Q: The target is the UPF0178 protein EJA10_20955 from Bacillaceae.

Target sequence: MNKQTLFVDADSCPVIKEIVEIASKFSIEAVFVASYAHMKNDLQGQNWVFVDSHKEAVDLYLMNHVKKGDFAVTQDIGLASTLLAKGVYAISPRGTLFEEKGIGTALELRHLSAKARRQGFYGKGPKAFTEKDRAKFIKELSMLLSNFKTCSRNHN

Starting minibinder sequence: SKEERRKEFRDLLARADHLQNKFIEVKEREGGEQNKKEIKEERKAFSEHKARLIKLFEEFLAAQ

Here is the predicted structure of the unmutated complex.
Amino acid sequence: MNKQTLFVDADSCPVIKEIVEIASKFSIEAVFVASYAHMKNDLQGQNWVFVDSHKEAVDLYLMNHVKKGDFAVTQDIGLASTLLAKGVYAISPRGTLFEEKGIGTALELRHLSAKARRQGFYGKGPKAFTEKDRAKFIKELSMLLSNFKTCSRNHN
Amino acid sequence: SKEERRKEFRDLLARADHLQNKFIEVKEREGGEQNKKEIKEERKAFSEHKARLIKLFEEFLAAQ
Repeated sequence: MNKQTLFVDADSCPVIKEIVEIASKFSIEAVFVASYAHMKNDLQGQNWVFVDSHKEAVDLYLMNHVKKGDFAVTQDIGLASTLLAKGVYAISPRGTLFEEKGIGTALELRHLSAKARRQGFYGKGPKAFTEKDRAKFIKELSMLLSNFKTCSRNHN
Repeated sequence: SKEERRKEFRDLLARADHLQNKFIEVKEREGGEQNKKEIKEERKAFSEHKARLIKLFEEFLAAQ
């Protein structure tokens, strides 16, 4: 298994700081991919790749650079499903690990969220990102990375 | 409803197909003949992935 990279769909990602901290903790290279529309943010000394601002440029960069065994952070279920086909471990900013067997559940959660918005429970637009979401993301990403970084001591 | 869920799944597959087609276009443009084997392997893996997603989604719906 070659060295793994954590690719981040960084357009509108609410957990950049947490990803930086976790990637550092597990000594994994993180690559933050964003459109030029997001260049004015603090880069935090991290590896950022900026692409054209048209809709799919970030998606295509990820698809062209991921390798089997890499990790990805994205909210886009469609992109996540294509990354799964490439053997990539994809997780959402809200801490949901995308899996083939979990596709029905992932779509159900999106469906229920969209229905709640139409009924006015969260107003017009996406559900607000909460501190509970942040904590779940930290936990789930850390667990994901620890499963692939546990071989460094006494050979287990 | 189950029909709404089926529509969402069809939309997901359509988006995945679109992204895959764009990825293949990039591979063809960048490598041409050098990438033919890789493209064939990528198309096969993607086709198998879609078949698994369809099966798993239908099983999910049947369990509802």

A: Every structure and every effect on binding here is computed from a model's assessment of the interface, not measured.

Q: Where does the binder's R15L variant land relative to the starting design?

A: Far below it, by prediction. Arg15, on the binder's first helix, forms salt bridges with the target's Glu56, Asp59 and Asp76. With leucine there, the model cannot place the binder reliably. Leucine is shorter and uncharged, so it probably leaves this acidic cluster without a positive partner. The start remains the working design.

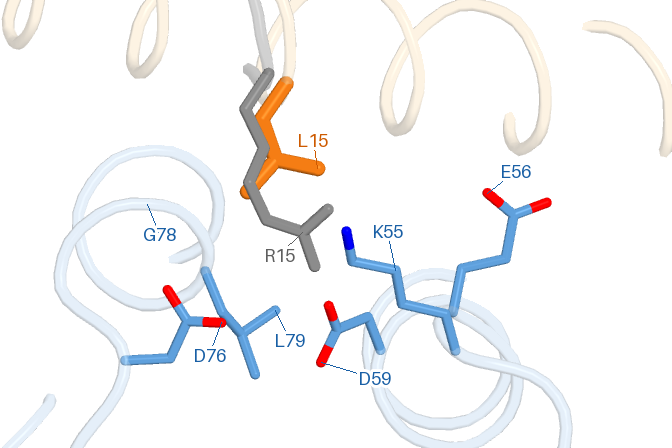
R15L is shown with the old side chain in gray, the new one in orange and target residues, including Glu56, Asp59 and Asp76, in blue. The close-ups each come from a single predicted structure, whose polar contacts are dashed; the description keeps to bonds found in a majority of the models.

Q: Does predicted binding rise after F9D?

A: No, it falls steeply. Phe9, also on the binder's first helix, rests against the target's Leu107, and the aspartate variant has no dependable bound arrangement. A likely reason is that a small, charged side chain cannot cover a greasy leucine and is costly to withdraw from water. Phe9 stays.

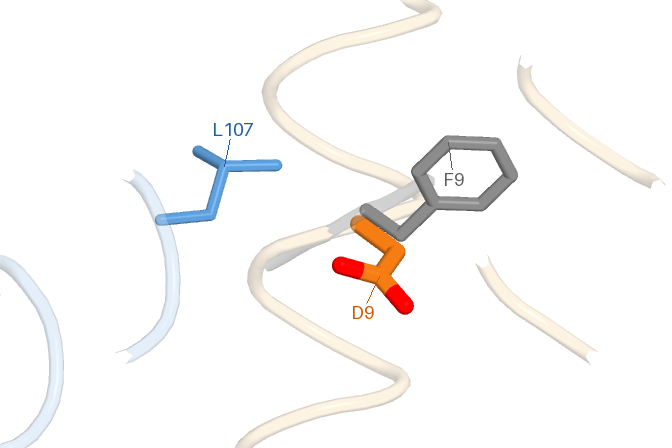
F9D is shown beside the target's Leu107.

Q: How does F60E affect the binder's recognition of the target?

A: Recognition is predicted to suffer. Phe60, on the binder's second helix, lies against the target's Gly104 and Thr105. Glutamate still touches Gly104 and hydrogen-bonds to the Thr105 backbone. Elsewhere, binder Glu4 gains a hydrogen bond to target His111, while binder Phe57 leaves target Leu107. The new polar contacts apparently do not make up for the lost aromatic packing, and the mutation is dropped.

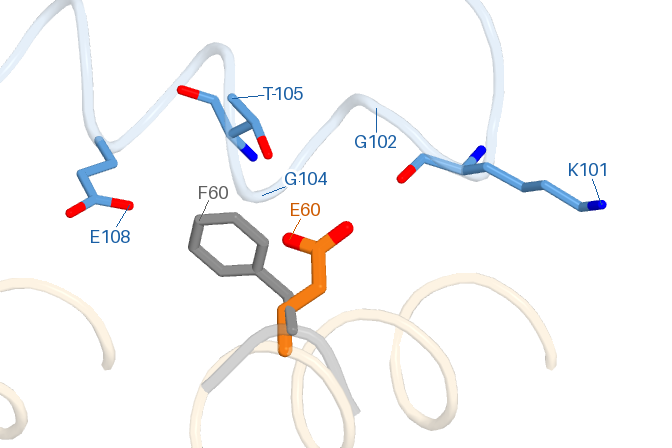
F60E is shown with the target's Gly104, Thr105 and Glu108.

Q: If the working design acquires L19E, which way would binding move?

A: Most likely far downward. Leu19, on the binder's first helix, nestles against the target's Met63, Leu79 and Thr82. The glutamate variant yields no trustworthy complex, plausibly because it brings a charge into a largely nonpolar patch, close to the target's own acidic residues. Leucine is retained.

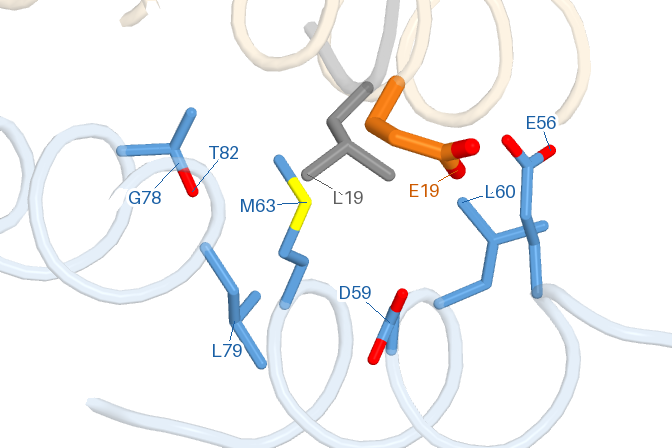
L19E, laid onto the earlier design's pose, is shown with the target's Met63, Leu79 and Thr82.

Q: What happens to binding in the L53N variant?

A: It is predicted to go down. Leu53, on the binder's second helix, contacts the target's Glu100 and Ile103. Asparagine trades that packing for a hydrogen bond to target Ser81, and binder Phe57 shifts from target Leu107 to Gly104. Nonpolar contact seems worth more here than the hydrogen bond, so Leu53 stays.

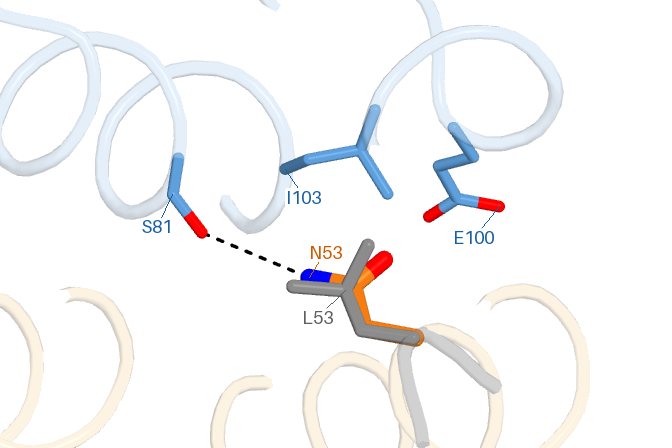
L53N is shown among the target's Ser81, Glu100 and Ile103.

Q: Is it true that F57I would leave binding unaffected?

A: No, modelled binding drops. Phe57, on the binder's second helix, reaches the target's Leu107, whereas isoleucine meets Ile103 instead. Binder Glu8 also loses its hydrogen bond to target His111, and binder Leu53 loses contact with target Glu100. Being hydrophobic is apparently not enough, and the ring's reach and shape may matter. The mutation is not kept.

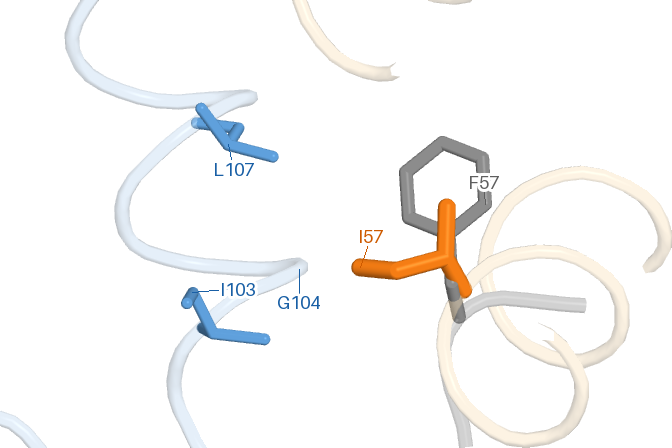
F57I is shown with the target's Ile103, Gly104 and Leu107.

Q: Where does K22G land relative to the working design?

A: On par in the predictions. Lys22, on the binder's first helix, leans on the target's Leu60, which glycine only grazes. Binder Leu12 also loses contact with target Ile103, and binder Phe57 moves from target Leu107 to Gly104. The unchanged outcome suggests that the lysine's contact contributes little. With nothing gained, Lys22 stays.

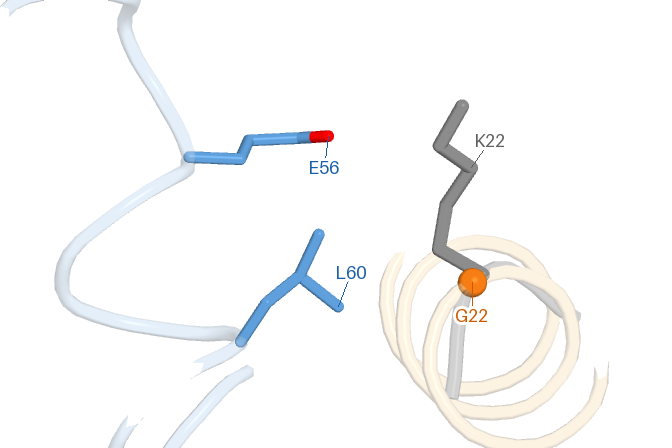
K22G is shown near the target's Glu56 and Leu60.

Q: Does binding rise after F60S?

A: No, it is expected to fall. The binder loses the ring that covers the target's Gly104 and Thr105, and its placement becomes uncertain. Glycine leaves a helix surface open to a broad, flat side chain, which may be why neither serine nor glutamate matches phenylalanine. The working design keeps Phe60.

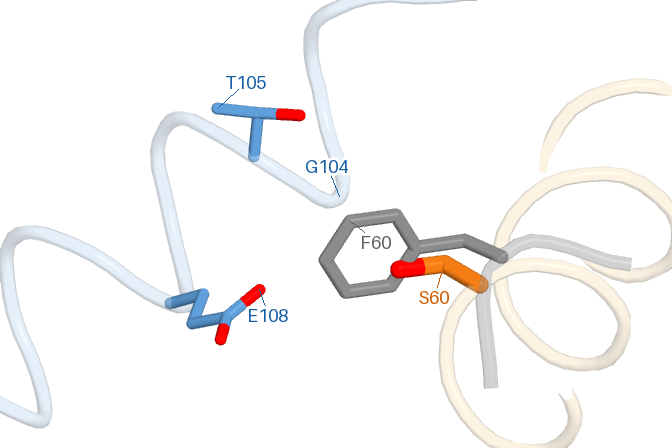
F60S is shown beside the target's Gly104, Thr105 and Glu108.

Q: What does L19N do to recognition of the target?

A: Predicted recognition suffers badly. In place of leucine's packing against the target's Met63, Leu79 and Thr82, there is no reliably modelled interface. Asparagine is neutral and close to leucine in size, so the trouble with glutamate probably goes beyond charge: polar groups seem ill suited to this patch. The mutation is set aside.

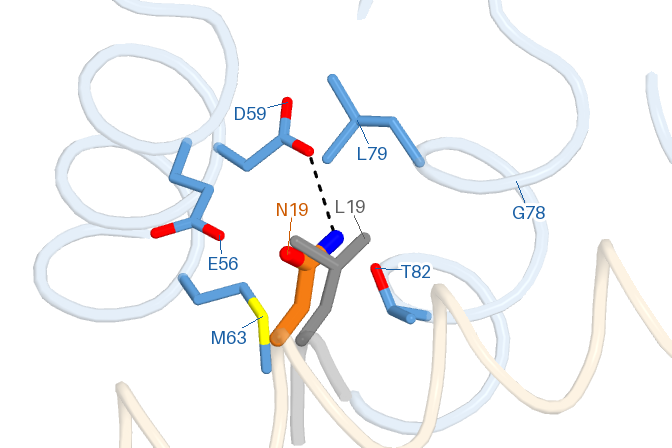
L19N is shown with the target's Met63, Leu79 and Thr82.

Q: Suppose the working design takes on L53G. In which direction would binding move?

A: Sharply downward, the model predicts. Glycine removes the side chain that meets the target's Glu100 and Ile103, and no convincing complex emerges. It may both leave a gap and loosen the binder's second helix, which would fit a larger loss than with asparagine. Leu53 is retained.

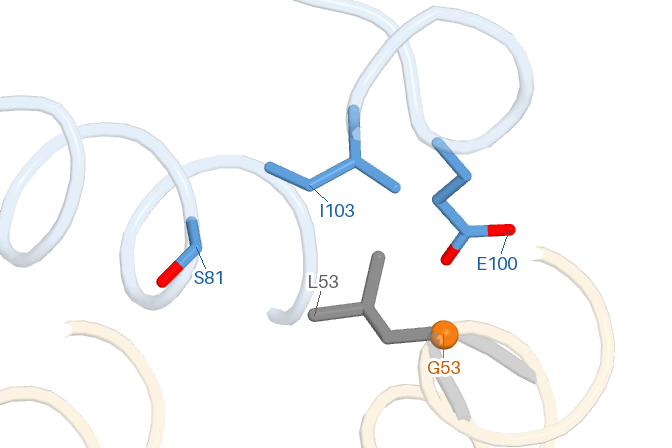
L53G, laid onto the earlier design's pose, is shown with the target's Ser81, Glu100 and Ile103.

Q: What happens to binding with K22F?

A: It likely goes down. The binder's lysine touches the target's Leu60, and although phenylalanine might seem a natural partner for leucine, the variant cannot be positioned with confidence. The contacts do not explain why. Since glycine is tolerated, the added ring is a likelier cause than the lost charge. Lys22 stays.

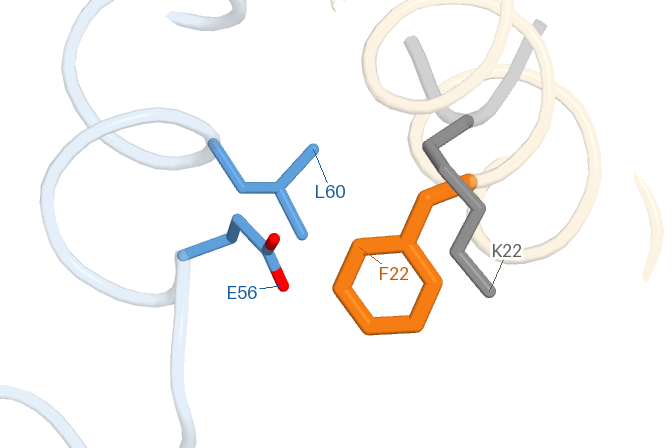
K22F is shown beside the target's Glu56 and Leu60.

Q: Would L56F leave binding unaffected?

A: No, predicted binding rises. Leu56, on the binder's second helix, sits against the target's Glu100 and Lys101, and phenylalanine keeps the same partners. The ring may cover their nonpolar portions more fully, though the contacts alone do not account for the gain. This variant becomes the working design.

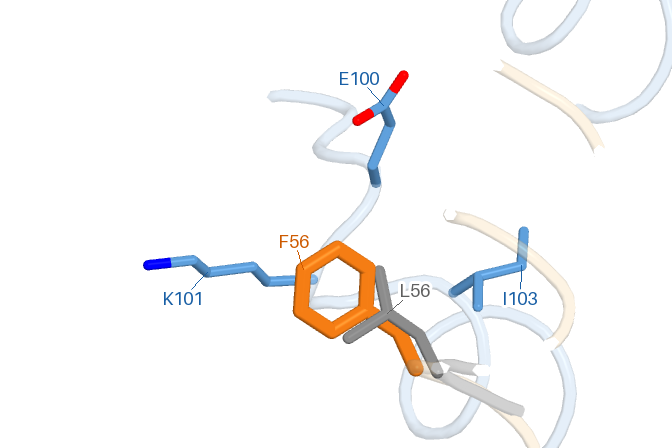
L56F is shown with the target's Glu100, Lys101 and Ile103.

Q: Where does L19A land relative to that working design?

A: Far below it in the modelling. Alanine shortens the side chain that reaches the target's Met63, Leu79 and Thr82, and the binder finds no well-defined position. Alanine is nonpolar and favors helices, so this trial, together with glutamate and asparagine, suggests that the site needs bulk as well as hydrophobicity. Leu19 stays.

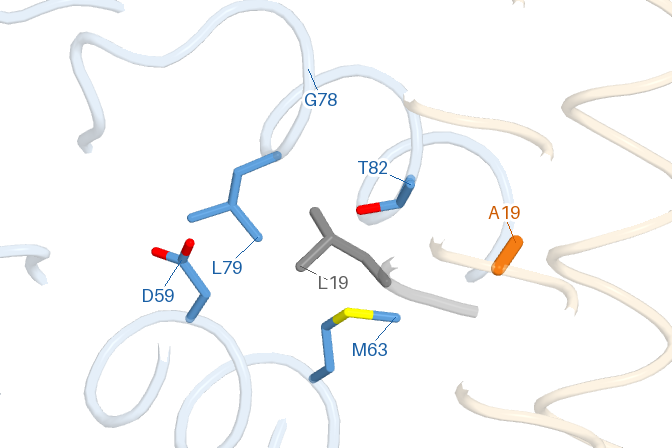
L19A, laid onto the earlier design's pose, is shown with the target's Met63, Leu79 and Thr82.

Q: Does binding increase after L12G?

A: No, computed binding falls a long way. In the working design, Leu12 on the first helix presses against the target's Ile77 and Ile103, while glycine makes no lasting contact. Binder Leu19 picks up target Glu56, and binder Phe46 picks up target Thr82, but these seemingly cannot offset a hydrophobic gap and perhaps a floppier helix. The mutation is dropped.

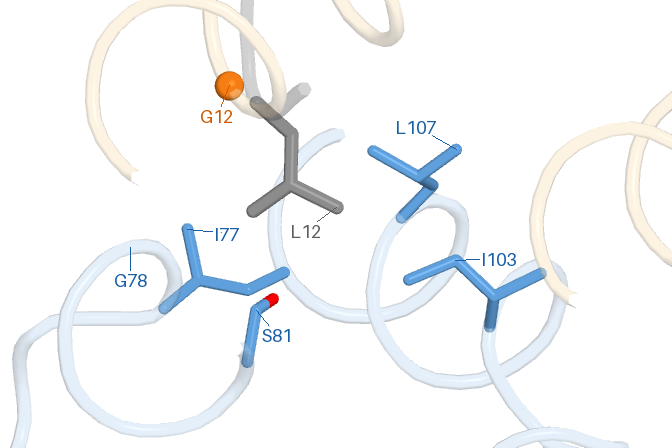
L12G is shown among the target's Ile77, Gly78, Ile103 and Leu107.

Q: How does A16M affect recognition?

A: Recognition is predicted to improve. Ala16, on the binder's first helix, hardly reaches the target's Ser81 and Thr82. Methionine settles against Ser81, and binder Arg15 gains contact with target Gly78. The longer, flexible side chain probably fills space that alanine leaves empty. A16M joins L56F in the working design.

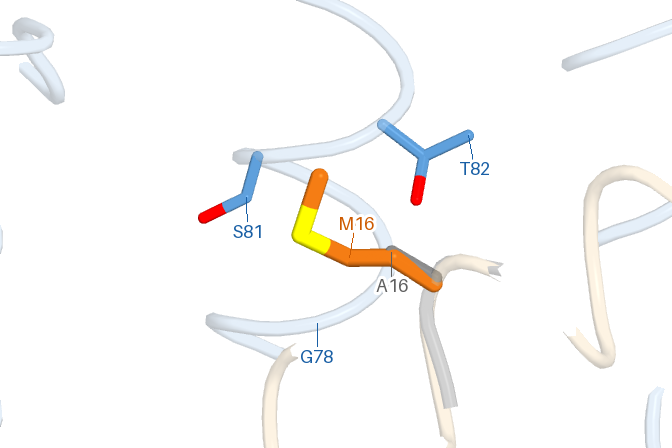
A16M is shown with the target's Gly78, Ser81 and Thr82.

Q: If the working design now acquires F56S, which way would binding move?

A: Probably nowhere, as the prediction stays about flat. Serine replaces the ring's packing against the target's Glu100 and Lys101 with a hydrogen bond to the Glu100 backbone. Binder Leu19 also exchanges target Met63 for Thr82. The hydrogen bond may compensate for the lost packing, so a ring does not appear essential here, at least with binder Met16 present. Phe56 is carried forward.

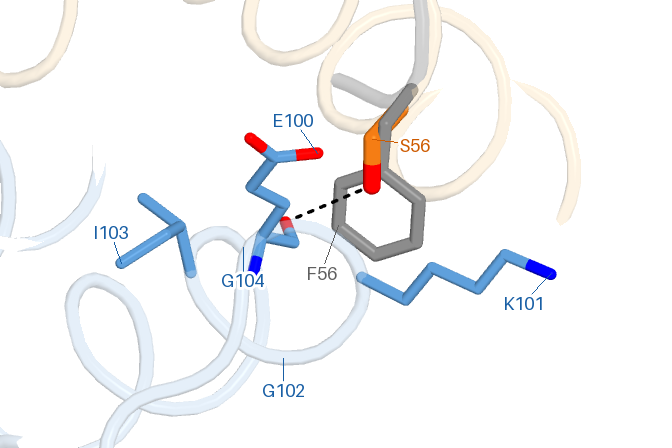
F56S is shown near the target's Glu100, Lys101 and Ile103.

Q: What happens to binding in the M16R variant?

A: It is expected to go down sharply. The binder's Met16 fits against the target's Ser81, but arginine gives no credible bound structure. Despite the acidic target residues nearby, a space that accepts alanine and prefers methionine may be too enclosed for a large charged group. Met16 stays.

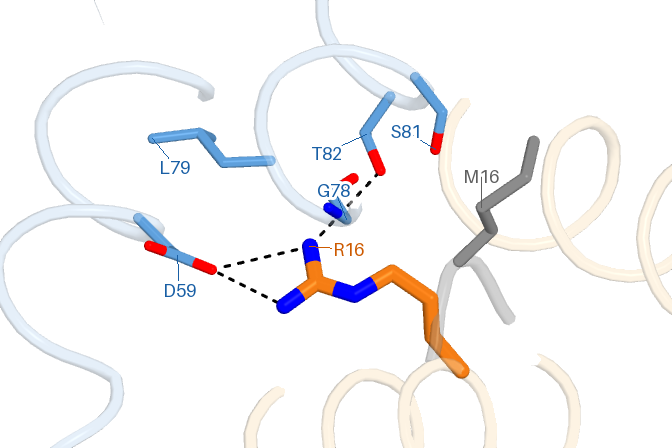
M16R is shown with the target's Asp59, Gly78, Ser81 and Thr82.

Q: Is it true that F23H would make no difference to binding?

A: No, modelled binding rises. Phe23, on the binder's first helix, lies against the target's Met63, Asn64 and Lys86. Histidine still contacts Met63 and forms hydrogen bonds to its backbone and to Asn64 and Lys86. Binder Met16 and Leu19 gain contact with target Thr82, while Leu19 loses target Met63 and binder Arg15 loses target Gly78. A ring that can hydrogen-bond seems to suit this partly polar patch, and the mutation is kept.

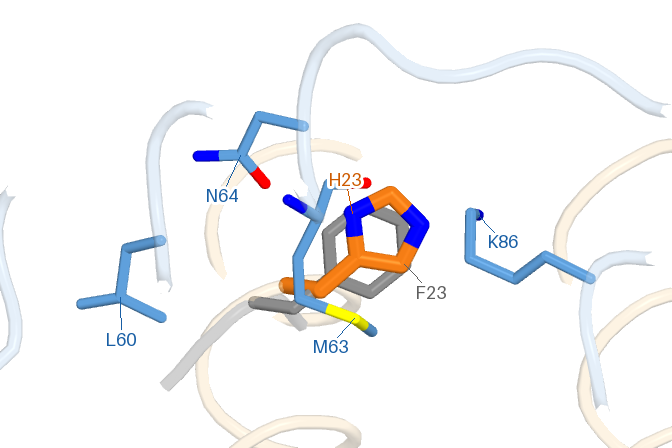
F23H is shown with the target's Met63, Asn64 and Lys86.

Q: Which design is best overall?

A: The one combining A16M, F23H and L56F. Its predicted binding is far better than that of the start, and its interface is modelled with confidence.

Final sequence: SKEERRKEFRDLLARMDHLQNKHIEVKEREGGEQNKKEIKEERKAFSEHKARLIKFFEEFLAAQ

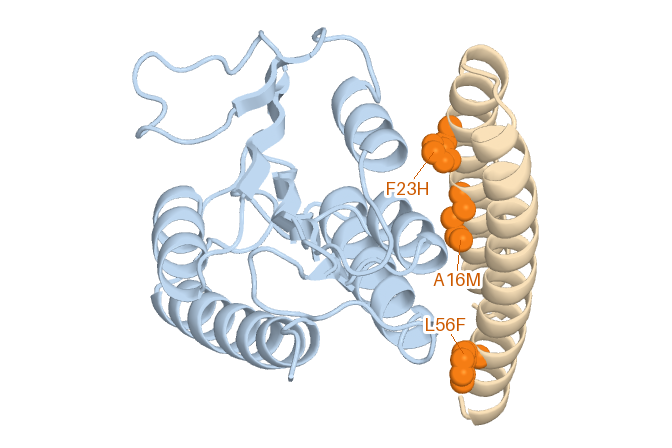
The whole final complex is shown with the target in pale blue, the binder in pale orange and the side chains that differ from the start as orange spheres.

Q: What does this target want from a binder?

A: The predictions favor substantial nonpolar side chains with well-placed polar ones beside them. On the binder's first helix, that means Phe9 against target Leu107, Leu12 against target Ile103 and Leu107, and Leu19 against target Leu79 and Thr82. Binder Arg15 supplies a positive charge for target Asp59 and Asp76. Position 16 does best with a flexible, uncharged methionine beside target Ser81, and position 23 with a histidine that can hydrogen-bond to target Met63, Asn64 and Lys86.

On the binder's second helix, they favor Leu53 against target Ile103, Phe57 reaching target Leu107, and Phe60 covering target Gly104 and Thr105. Position 56 is more permissive: phenylalanine improves on leucine, yet serine does about as well as phenylalanine. The binder's modelled salt bridges from Arg5, Glu42 and Arg52 go untested, so their worth is unknown.

The predictions argue against removing the binder's charge at 15, shrinking the leucines at 12, 19 or 53, or putting polar side chains at 9, 19, 53 or 60, even where a new hydrogen bond forms. They also disfavor arginine at 16, isoleucine at 57 and phenylalanine at 22, although that last position tolerates losing its side chain altogether.